An antibody Fv against a Flavobacteriaceae plasmid stabilization protein

The starting design was an antibody Fv that lay across the helices and an adjoining strand of a plasmid stabilization protein from Flavobacteriaceae, making contact mostly through VH. All structures and binding effects described here were computed rather than measured, and they may be mistaken.

Target sequence: MVREIIWTNNAEADLNFCFSEFLEHCESLDVTKRIFIEIYNSVSILATNAEIYKLDLLKKNNKGNIRFFEKHSYRISYLIDTKFVYILRIRPSRKEPLEF

Starting design: VH: QVQLVESGGGVVRPGRSLRLSCAASGFTIFFYGMNWVRQAPGKGLEWVAYISHIIGDTYYRDSVKGRFTISRDDSKNTLYLQMNSLRTEDTAVYYCARDDQPLRISPYPYITLAVWGLGTTVTVSS VL: DIVMTQSPLSLSVTPGEPASISCRSSQSLVNSNGRNVLDWYLQKPGHSPQLLIYLASNRFSGVPDRFSGSGSGTEYTLKISRVEAEDVGVYYCMQSVQLPPTFGQGTKLEIK

Structure prediction before any mutation:
């Protein structure tokens, strides 16, 4: 089964914010672009293999459909639905988890 | 606040060149598919060119292919349209527009133009 | 290229009355995911276009619920249940199921 990847408004805002924050700290556009290309590409596997990553046990009412993985020290959480995978949040791995 | 502002329009003779700019604010252009759409005086809308998010693959309508080049400068958060060998039929208001489906894994499942600039006028006449 | 044909090309409506604009495509607008890839735009006089409806039937954020879209395959309709003075302008349908994206020729809505 192939699902469509949907970036939520929160995940989109997170991506823009994380990019800007990383760039300010790193001061290299080329490095920042490379890191965020790899983060963006890391979600592509979820279209065909959404259930390969860990359950996000810190989310309320998780019935096995909210999962996460880490790439370049960012935690990416996502929701599995029948036809879709929703990218929920992107945050630095050292920050406290969001309840949503 | 998300905003797109075009500039660089003007009056030029056929065969000359012109470069349009579209300054983006409130979002990072790198993550979005970006478009140029034009409208000739008294006419309808016509799609011109597209640059894909991140990878930056480019696509053009046939009538401008080889003459126009869409590009972006991620350090300036700005979209460009380089227009060479201009013809009278290129006379139009040119809009930049952001594709609101910017982060799709499938390249070009569709284009939805939710954010538009104010437009800049290009007149090509003898 | 997919040809998009709108009708009527001009429409004059009494305020408070309904309006209907149709859009027909030369080929199916259904993509591999089963979506009807047809959007509706409004260009108010002196303004840039604005998105009204995407994927045939979904209202864009901030669009009044008097606007609705329907249709499938090659035939699509935009309906305004009660036309208001602010609805004046030119309406365009656009397909992007394949490149190049193409617009209909536009439907001008006026108030009587």
């Amino acid at each position: 089964m192939v699902r469509e990847i949907i970036w939520t408004n929160n995940a989109e805002a997170d991506l823009n914010f994380c990019f800007s924050e990383f760039l300010e700290h790193c001061e290299s556009l080329d490095v920042t672009k490379r890191i965020f290309i790899e983060i963006y590409n890391s979600v592509s596997i979820l279209a065909t293999n959404a259930e390969i990553y860990k359950l996000d046990l810190l989310k309320k009412n998780n019935k096995g459909n909210i999962r996460f993985f880490e790439k370049h020290s960012y935690r990416i959480s996502y929701l599995i639905d029948t036809k879709f995978v929703y990218i929920l949040r992107i945050r630095p791995s050292r920050k406290e988890p969001l309840e949503f | 606040q998300v905003q797109l502002v075009e500039s660089g329009g003007g009056v030029v003779r056929p065969g000359r060149s012109l470069r349009l700019s579209c300054a983006a604010s409130g979002f990072t252009i790198f993550f979005y598919g970006m478009n140029w759409v034009r409208q000739a005086p008294g006419k309808g809308l016509e799609w011109v060119a597209y640059i894909s998010h991140i990878i930056g693959d480019t696509y053009y309508r046939d009538s401008v292919k080889g003459r126009f080049t869409i590009s972006r400068d991620d350090s300036k958060n700005t979209l460009y349209l380089q227009m060479n060998s201009l013809r009278t039929e290129d006379t139009a208001v040119y809009y930049c527009a952001r594709d609101d489906q910017p982060l799709r894994i499938s390249p070009y499942p569709y284009i939805t133009l939710a954010v538009w600039g104010l437009g800049t006028t290009v007149t090509v006449s003898s | 290229d997919i040809v998009m044909t709108q009708s009527p090309l001009s429409l004059s409506v009494t305020p408070g009355e309904p309006a209907s604009i149709s859009c027909r495509s030369s080929q199916s607008l259904v993509n591999s995911n089963g979506r009807n890839v047809l959007d509706w735009y409004l260009q108010k006089p002196g303004h840039s276009p604005q998105l009204l409806i995407y994927l045939a039937s979904n209202r864009f954020s901030g669009v009044p619920d008097r606007f609705s879209g329907s249709g499938s395959g090659t035939e699509y309709t935009l309906k305004i249940s009660r036309v208001e003075a602010e609805d004046v302008g030119v309406y365009y349908c656009m397909q992007s199921v394949q490149l190049p994206p193409t617009f209909g020729q536009g439907t001008k809505l006026e108030i009587k």

Binder residues are marked VH or VL, and all others belong to the target; numbering is sequential along each chain and follows no antibody scheme. In CDR-H1, VH Phe30 and VH Phe31 covered a largely hydrophobic helical surface around Phe19, flanked by VH Thr28 and VH Tyr32. CDR-H2 met Ile37 and Tyr40, and framework VH Asp74 paired with Lys33. CDR-H3 reached from Tyr40 to the strand bearing Glu4 and Trp7. Each mutant was made from, and compared with, the best design so far, called the parent.

The first mutant, VH F30D, was less likely to bind, by the model. The phenylalanine had rested against Phe19, Lys33 and Ile37, whereas the aspartate mutant could not be placed reliably. Any attraction to Lys33 probably failed to repay the loss of a ring on this mostly nonpolar surface.

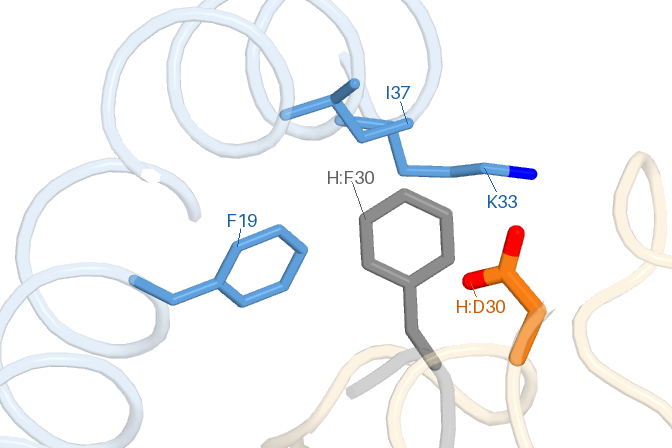
VH F30D beside Phe19, Lys33 and Ile37, with the old side chain in gray, the new one in orange and target residues in blue. Here and below, any dashes link polar atoms that lie close in one sampled model; the text goes by what most predictions agree on, which may be fewer bonds.

With VH R104T in CDR-H3, the modelled interface held about level, and the parent was kept. The arginine had formed a salt bridge with Glu4 and a backbone hydrogen bond to Tyr40; threonine simply lay against Glu4, and VH Leu103 lost touch with Tyr40. New contacts to Glu4 from VH Ser106 and VL Asn33 may have compensated.

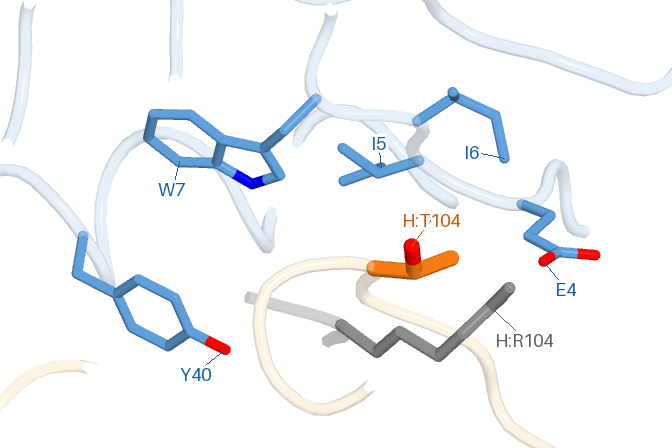
VH R104T with Glu4, Ile5, Ile6, Trp7 and Tyr40.

VH Y32G in CDR-H1 left the predicted likelihood of binding much as it was and was not adopted. Glycine gave up the tyrosine's hydrogen bonds to Glu12 and Asn16, and VH Phe31 parted from Phe36. The contacts did not explain why these losses cost so little.

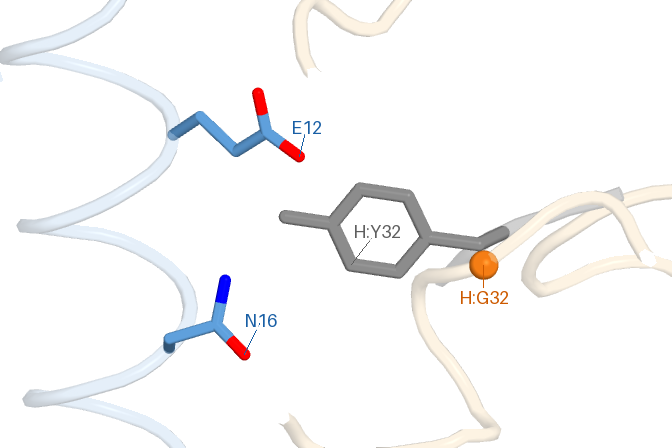
VH Y32G with Glu12 and Asn16.

VH Y110R in CDR-H3 greatly improved the modelled interface, and this mutant became the parent. The tyrosine had made no lasting contact, but arginine formed a salt bridge with Glu4. Nearby, VH Gln101 settled against Ile6 and hydrogen-bonded to the backbone of Trp7, while VH Pro102 gained a backbone hydrogen bond to Trp7. In exchange, VH His53 and VH Arg104 lost their hydrogen bonds to Tyr40, and VL Arg35 released Glu4. A positive charge here plausibly anchored the loop to the acidic residue and seated it better along the strand.

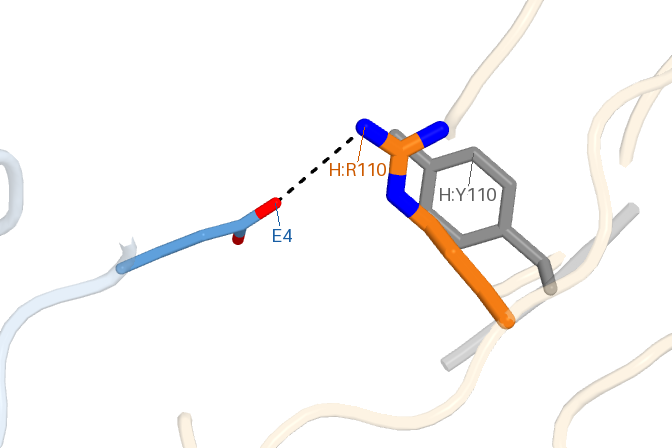
VH Y110R with Glu4.

The modelled interface deteriorated with VL R35G in CDR-L1. In the new parent, this arginine lay against Lys83 and Phe84, despite sharing the lysine's charge. Glycine removed the possible repulsion but also the packing, and the recently gained strand contacts of VH Gln101 and VH Pro102 disappeared, although VH His53 recovered its bond to Tyr40. The long side chain may have helped to hold CDR-H3 in position.

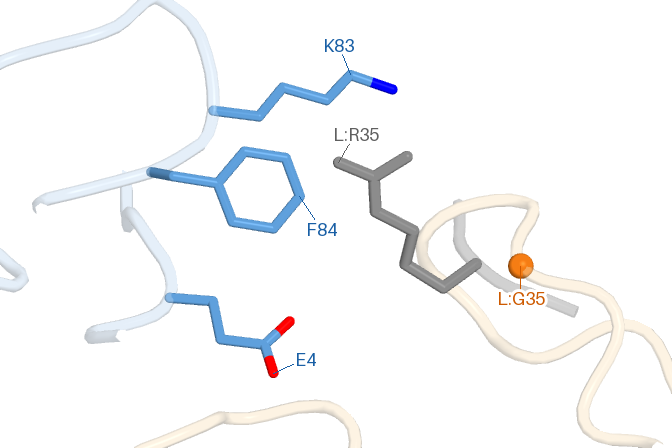
VL R35G with Glu4, Lys83 and Phe84.

VH Q101L made binding less likely, by the model. Glutamine had touched Ile6 and bonded to the Trp7 backbone; leucine, whose side chain cannot form hydrogen bonds, lay against Glu12 instead. VH Pro102 lost its bond to Trp7 and its contact with Leu15, and VL Arg35 replaced VH Arg110 at Glu4. The amide thus appeared to keep the loop aligned with the strand.

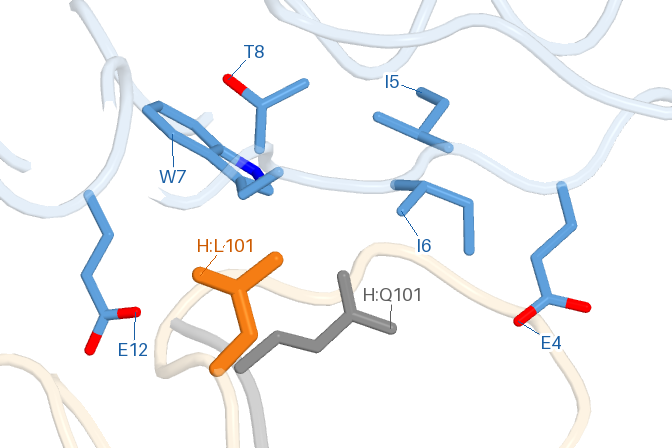
VH Q101L with Glu4 through Thr8, and Glu12.

At the next position, VH P102V caused the modelled interface to deteriorate. Proline had fitted against Trp7, Glu12 and Leu15, with a backbone hydrogen bond to Trp7, and valine retained only Glu12. VH Gln101 also left the strand, and VH Ile105 left Ser44. Because valine is similarly small and nonpolar, the loss probably reflected the backbone shape that proline imposes.

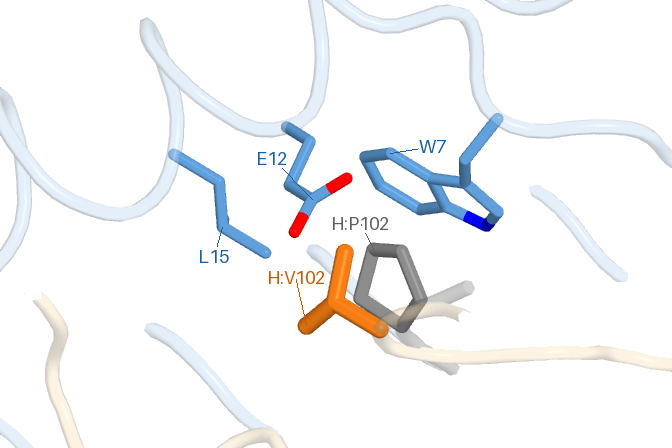
VH P102V with Trp7, Glu12 and Leu15.

The CDR-H1 mutant VH F31W was far less likely to bind, by the model. Phenylalanine had nestled among Leu15, Phe19 and Phe36, and with tryptophan no dependable arrangement of the complex emerged. Aromatic character alone seemed insufficient, perhaps because the larger indole did not fit.

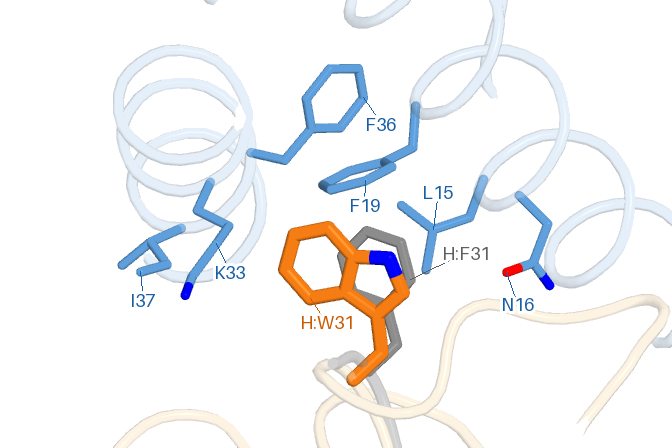
VH F31W with Leu15, Phe19, Phe36 and neighbouring target residues.

Lysine at the same position, VH F31K, also sharply lowered the predicted likelihood of binding. The model no longer placed the Fv with confidence. Exchanging a flat ring for a flexible, charged chain would be expected to sacrifice packing and impose a cost for removing the charge from water.

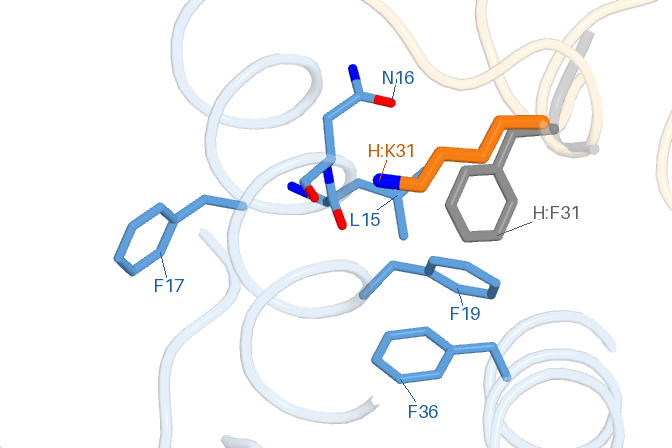
VH F31K, laid onto the parent's pose, with Leu15, Asn16, Phe17, Phe19 and Phe36.

With VH L103V in CDR-H3, the modelled interface deteriorated severely. Leucine had spanned Trp7, Leu15 and Tyr40, linking the strand to the helices, while the valine mutant had no well-defined binding mode. Valine is shorter and branches nearer the backbone, so it may have been unable to reach across this hydrophobic site.

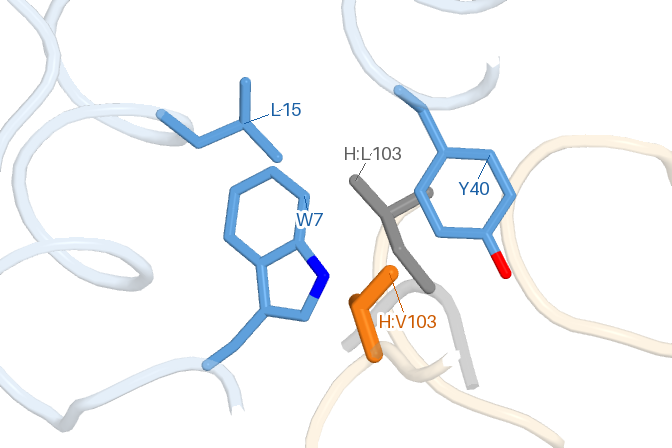
VH L103V with Trp7, Leu15 and Tyr40.

The CDR-H2 mutant VH I55E was more likely to bind, by the model, and VH I55E/Y110R became the parent. Neither isoleucine nor glutamate touched the target consistently. Elsewhere, VL Arg35 regained its salt bridge with Glu4, and VH Pro102 lost its backbone bond to Trp7. Glutamate may suit a position outside the interface better, but the contacts offered no clear explanation.

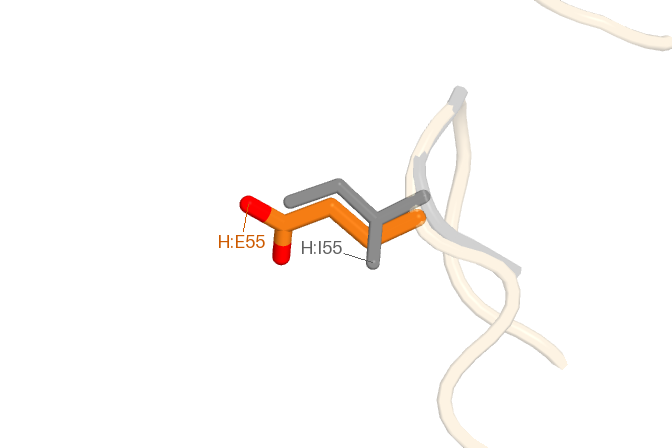
VH I55E, with no target residue near enough to be drawn.

VH L103F brought a large deterioration in the modelled interface. The ring kept leucine's partners, Trp7, Leu15 and Tyr40, and added Glu12, yet VH Phe30 came away from Phe19. The extra bulk may have disturbed the seating of CDR-H1, so that touching more of the target locally gave a poorer overall fit.

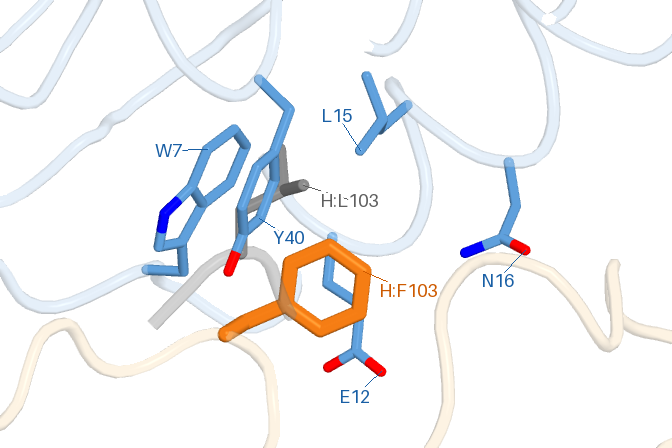
VH L103F with Trp7, Glu12, Leu15, Asn16 and Tyr40.

By the model, binding was much less likely with VH F31N. The packing on Leu15, Phe19 and Phe36 gave way to an uncertain placement, presumably because asparagine was too small and polar for this patch. Together with the tryptophan and lysine mutants, this suggested a need for both the shape and the hydrophobicity of phenylalanine.

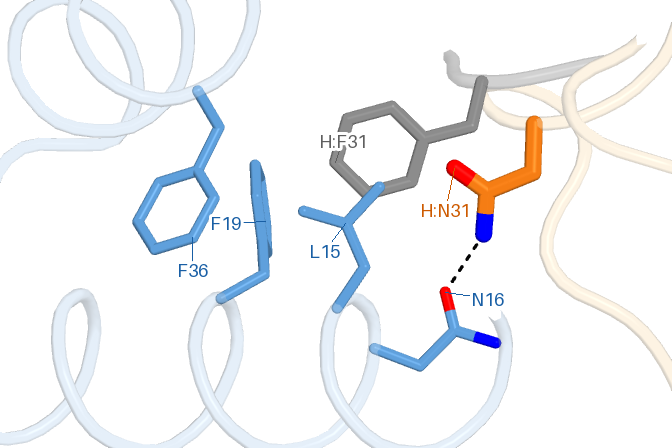
VH F31N with Leu15, Asn16, Phe19 and Phe36.

In CDR-H2, VH I54F made the modelled interface deteriorate greatly. Phenylalanine touched Ile37 and Tyr40 just as isoleucine had, but VH Pro102 lost Glu12 and Leu15, and VL Arg35 lost Phe84. These losses in other loops suggested that the larger side chain shifted the Fv on the target.

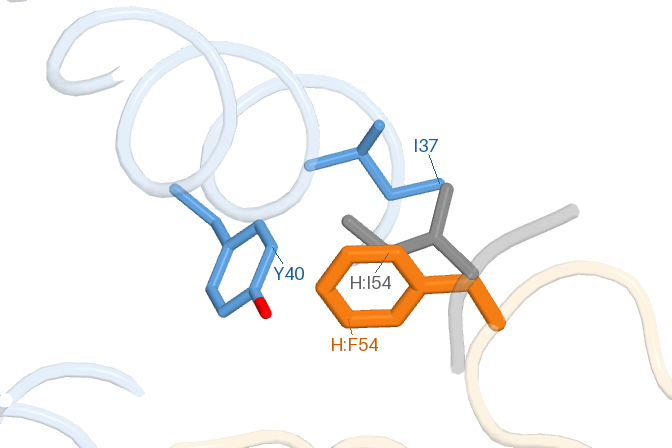
VH I54F with Ile37 and Tyr40.

VH Y32N gave a mutant far less likely to bind, by the model. Tyrosine had hydrogen-bonded to Glu12 and Asn16, and with asparagine the model found no convincing complex. Loss of those bonds was not a sufficient explanation, since glycine had been tolerated in the starting design. Asparagine may have been unfavourable in itself, or the tyrosine may have mattered more in this later parent.

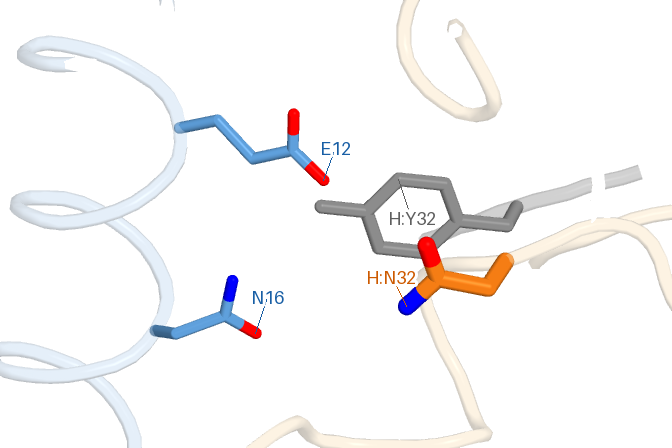
VH Y32N with Glu12 and Asn16.

With VH T28I in CDR-H1, the modelled interface improved, and the mutation was carried forward. Isoleucine preserved threonine's backbone hydrogen bond to Asn16 and its contact with Phe19, and also packed against Asn16. A somewhat larger, nonpolar side chain probably covered the edge of the hydrophobic patch more fully, at no cost to a bond made by the backbone.

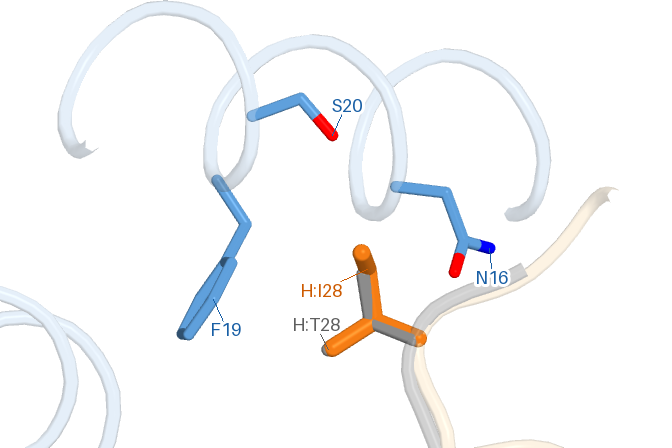
VH T28I with Asn16, Phe19 and Ser20.

VH L103F, repeated in the VH T28I/I55E/Y110R parent, made binding less likely by the model, though by a smaller margin than before. Phenylalanine retained Trp7, Leu15 and Tyr40 and gained a backbone hydrogen bond to Tyr40. However, VH Phe30 again lost Phe19, and VH Ile105 lost Tyr40. The recurrence supported the inference that a ring here displaced other parts of the interface.

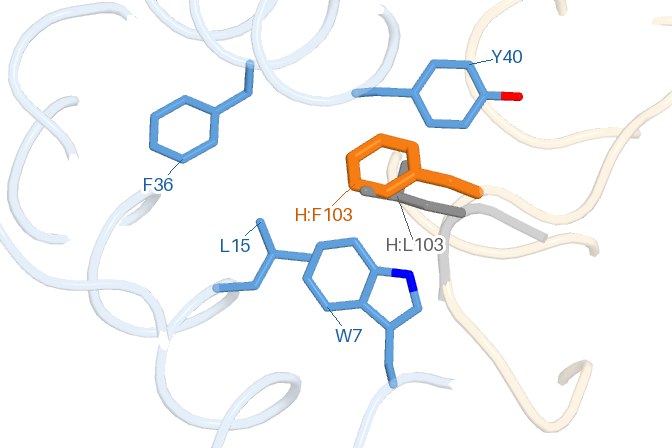
VH L103F with Trp7, Leu15, Phe36 and Tyr40.

VH S106G in CDR-H3 made no appreciable difference to the modelled interface, and serine was retained. Neither residue held a persistent contact with the target, consistent with a side chain that contributed little in this parent.

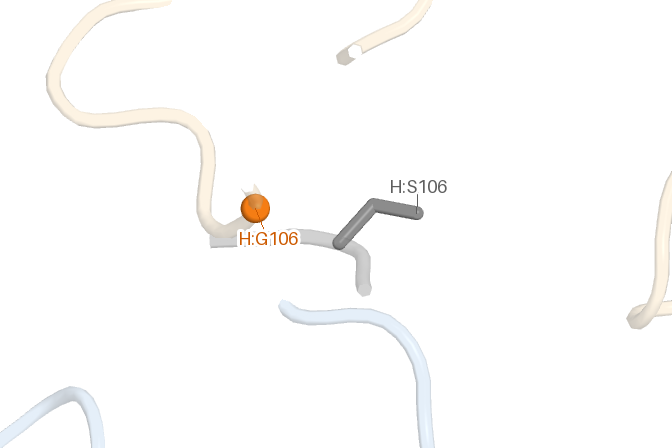
VH S106G, with the parent laid onto the mutant's pose and no target residue near enough to be drawn.

The best design overall was VH T28I/I55E/Y110R, with VL unchanged. By the model it was far more likely to bind than the starting design, and its interface was predicted with confidence.

Final design: VH: QVQLVESGGGVVRPGRSLRLSCAASGFIIFFYGMNWVRQAPGKGLEWVAYISHIEGDTYYRDSVKGRFTISRDDSKNTLYLQMNSLRTEDTAVYYCARDDQPLRISPYPRITLAVWGLGTTVTVSS VL: DIVMTQSPLSLSVTPGEPASISCRSSQSLVNSNGRNVLDWYLQKPGHSPQLLIYLASNRFSGVPDRFSGSGSGTEYTLKISRVEAEDVGVYYCMQSVQLPPTFGQGTKLEIK

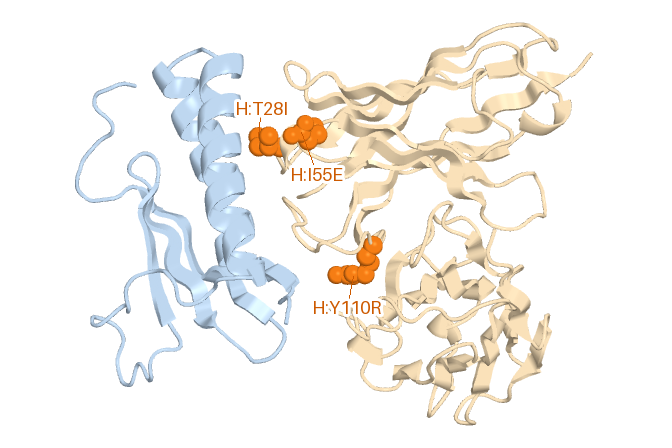
The whole final complex, with the target in pale blue, the binder in pale orange and the side chains that differ from the start as orange spheres.

Taken together, the predictions favoured closely fitted hydrophobic side chains on the target's helices: VH Phe30 and VH Phe31 around Phe19, VH Ile54 against Ile37 and Tyr40, and VH Leu103 between Trp7, Leu15 and Tyr40, with VH Ile28 extending the cover to Asn16. Along the strand they favoured an arginine at VH 110 to pair with Glu4, a glutamine at VH 101 to bond to the Trp7 backbone, and a proline at VH 102, with VL Arg35 in support at Phe84. Glutamate was preferred to isoleucine at VH 55, for reasons that remained unclear.

The predictions disfavoured charged or polar replacements for the CDR-H1 phenylalanines, bulkier side chains at VH 31, 54 and 103, a shorter one at VH 103, and asparagine at VH 32. VH 104 and VH 106 each tolerated the one replacement tried. The largest predicted gain came from leaving the hydrophobic contacts intact and giving an unengaged loop position a positive charge within reach of Glu4.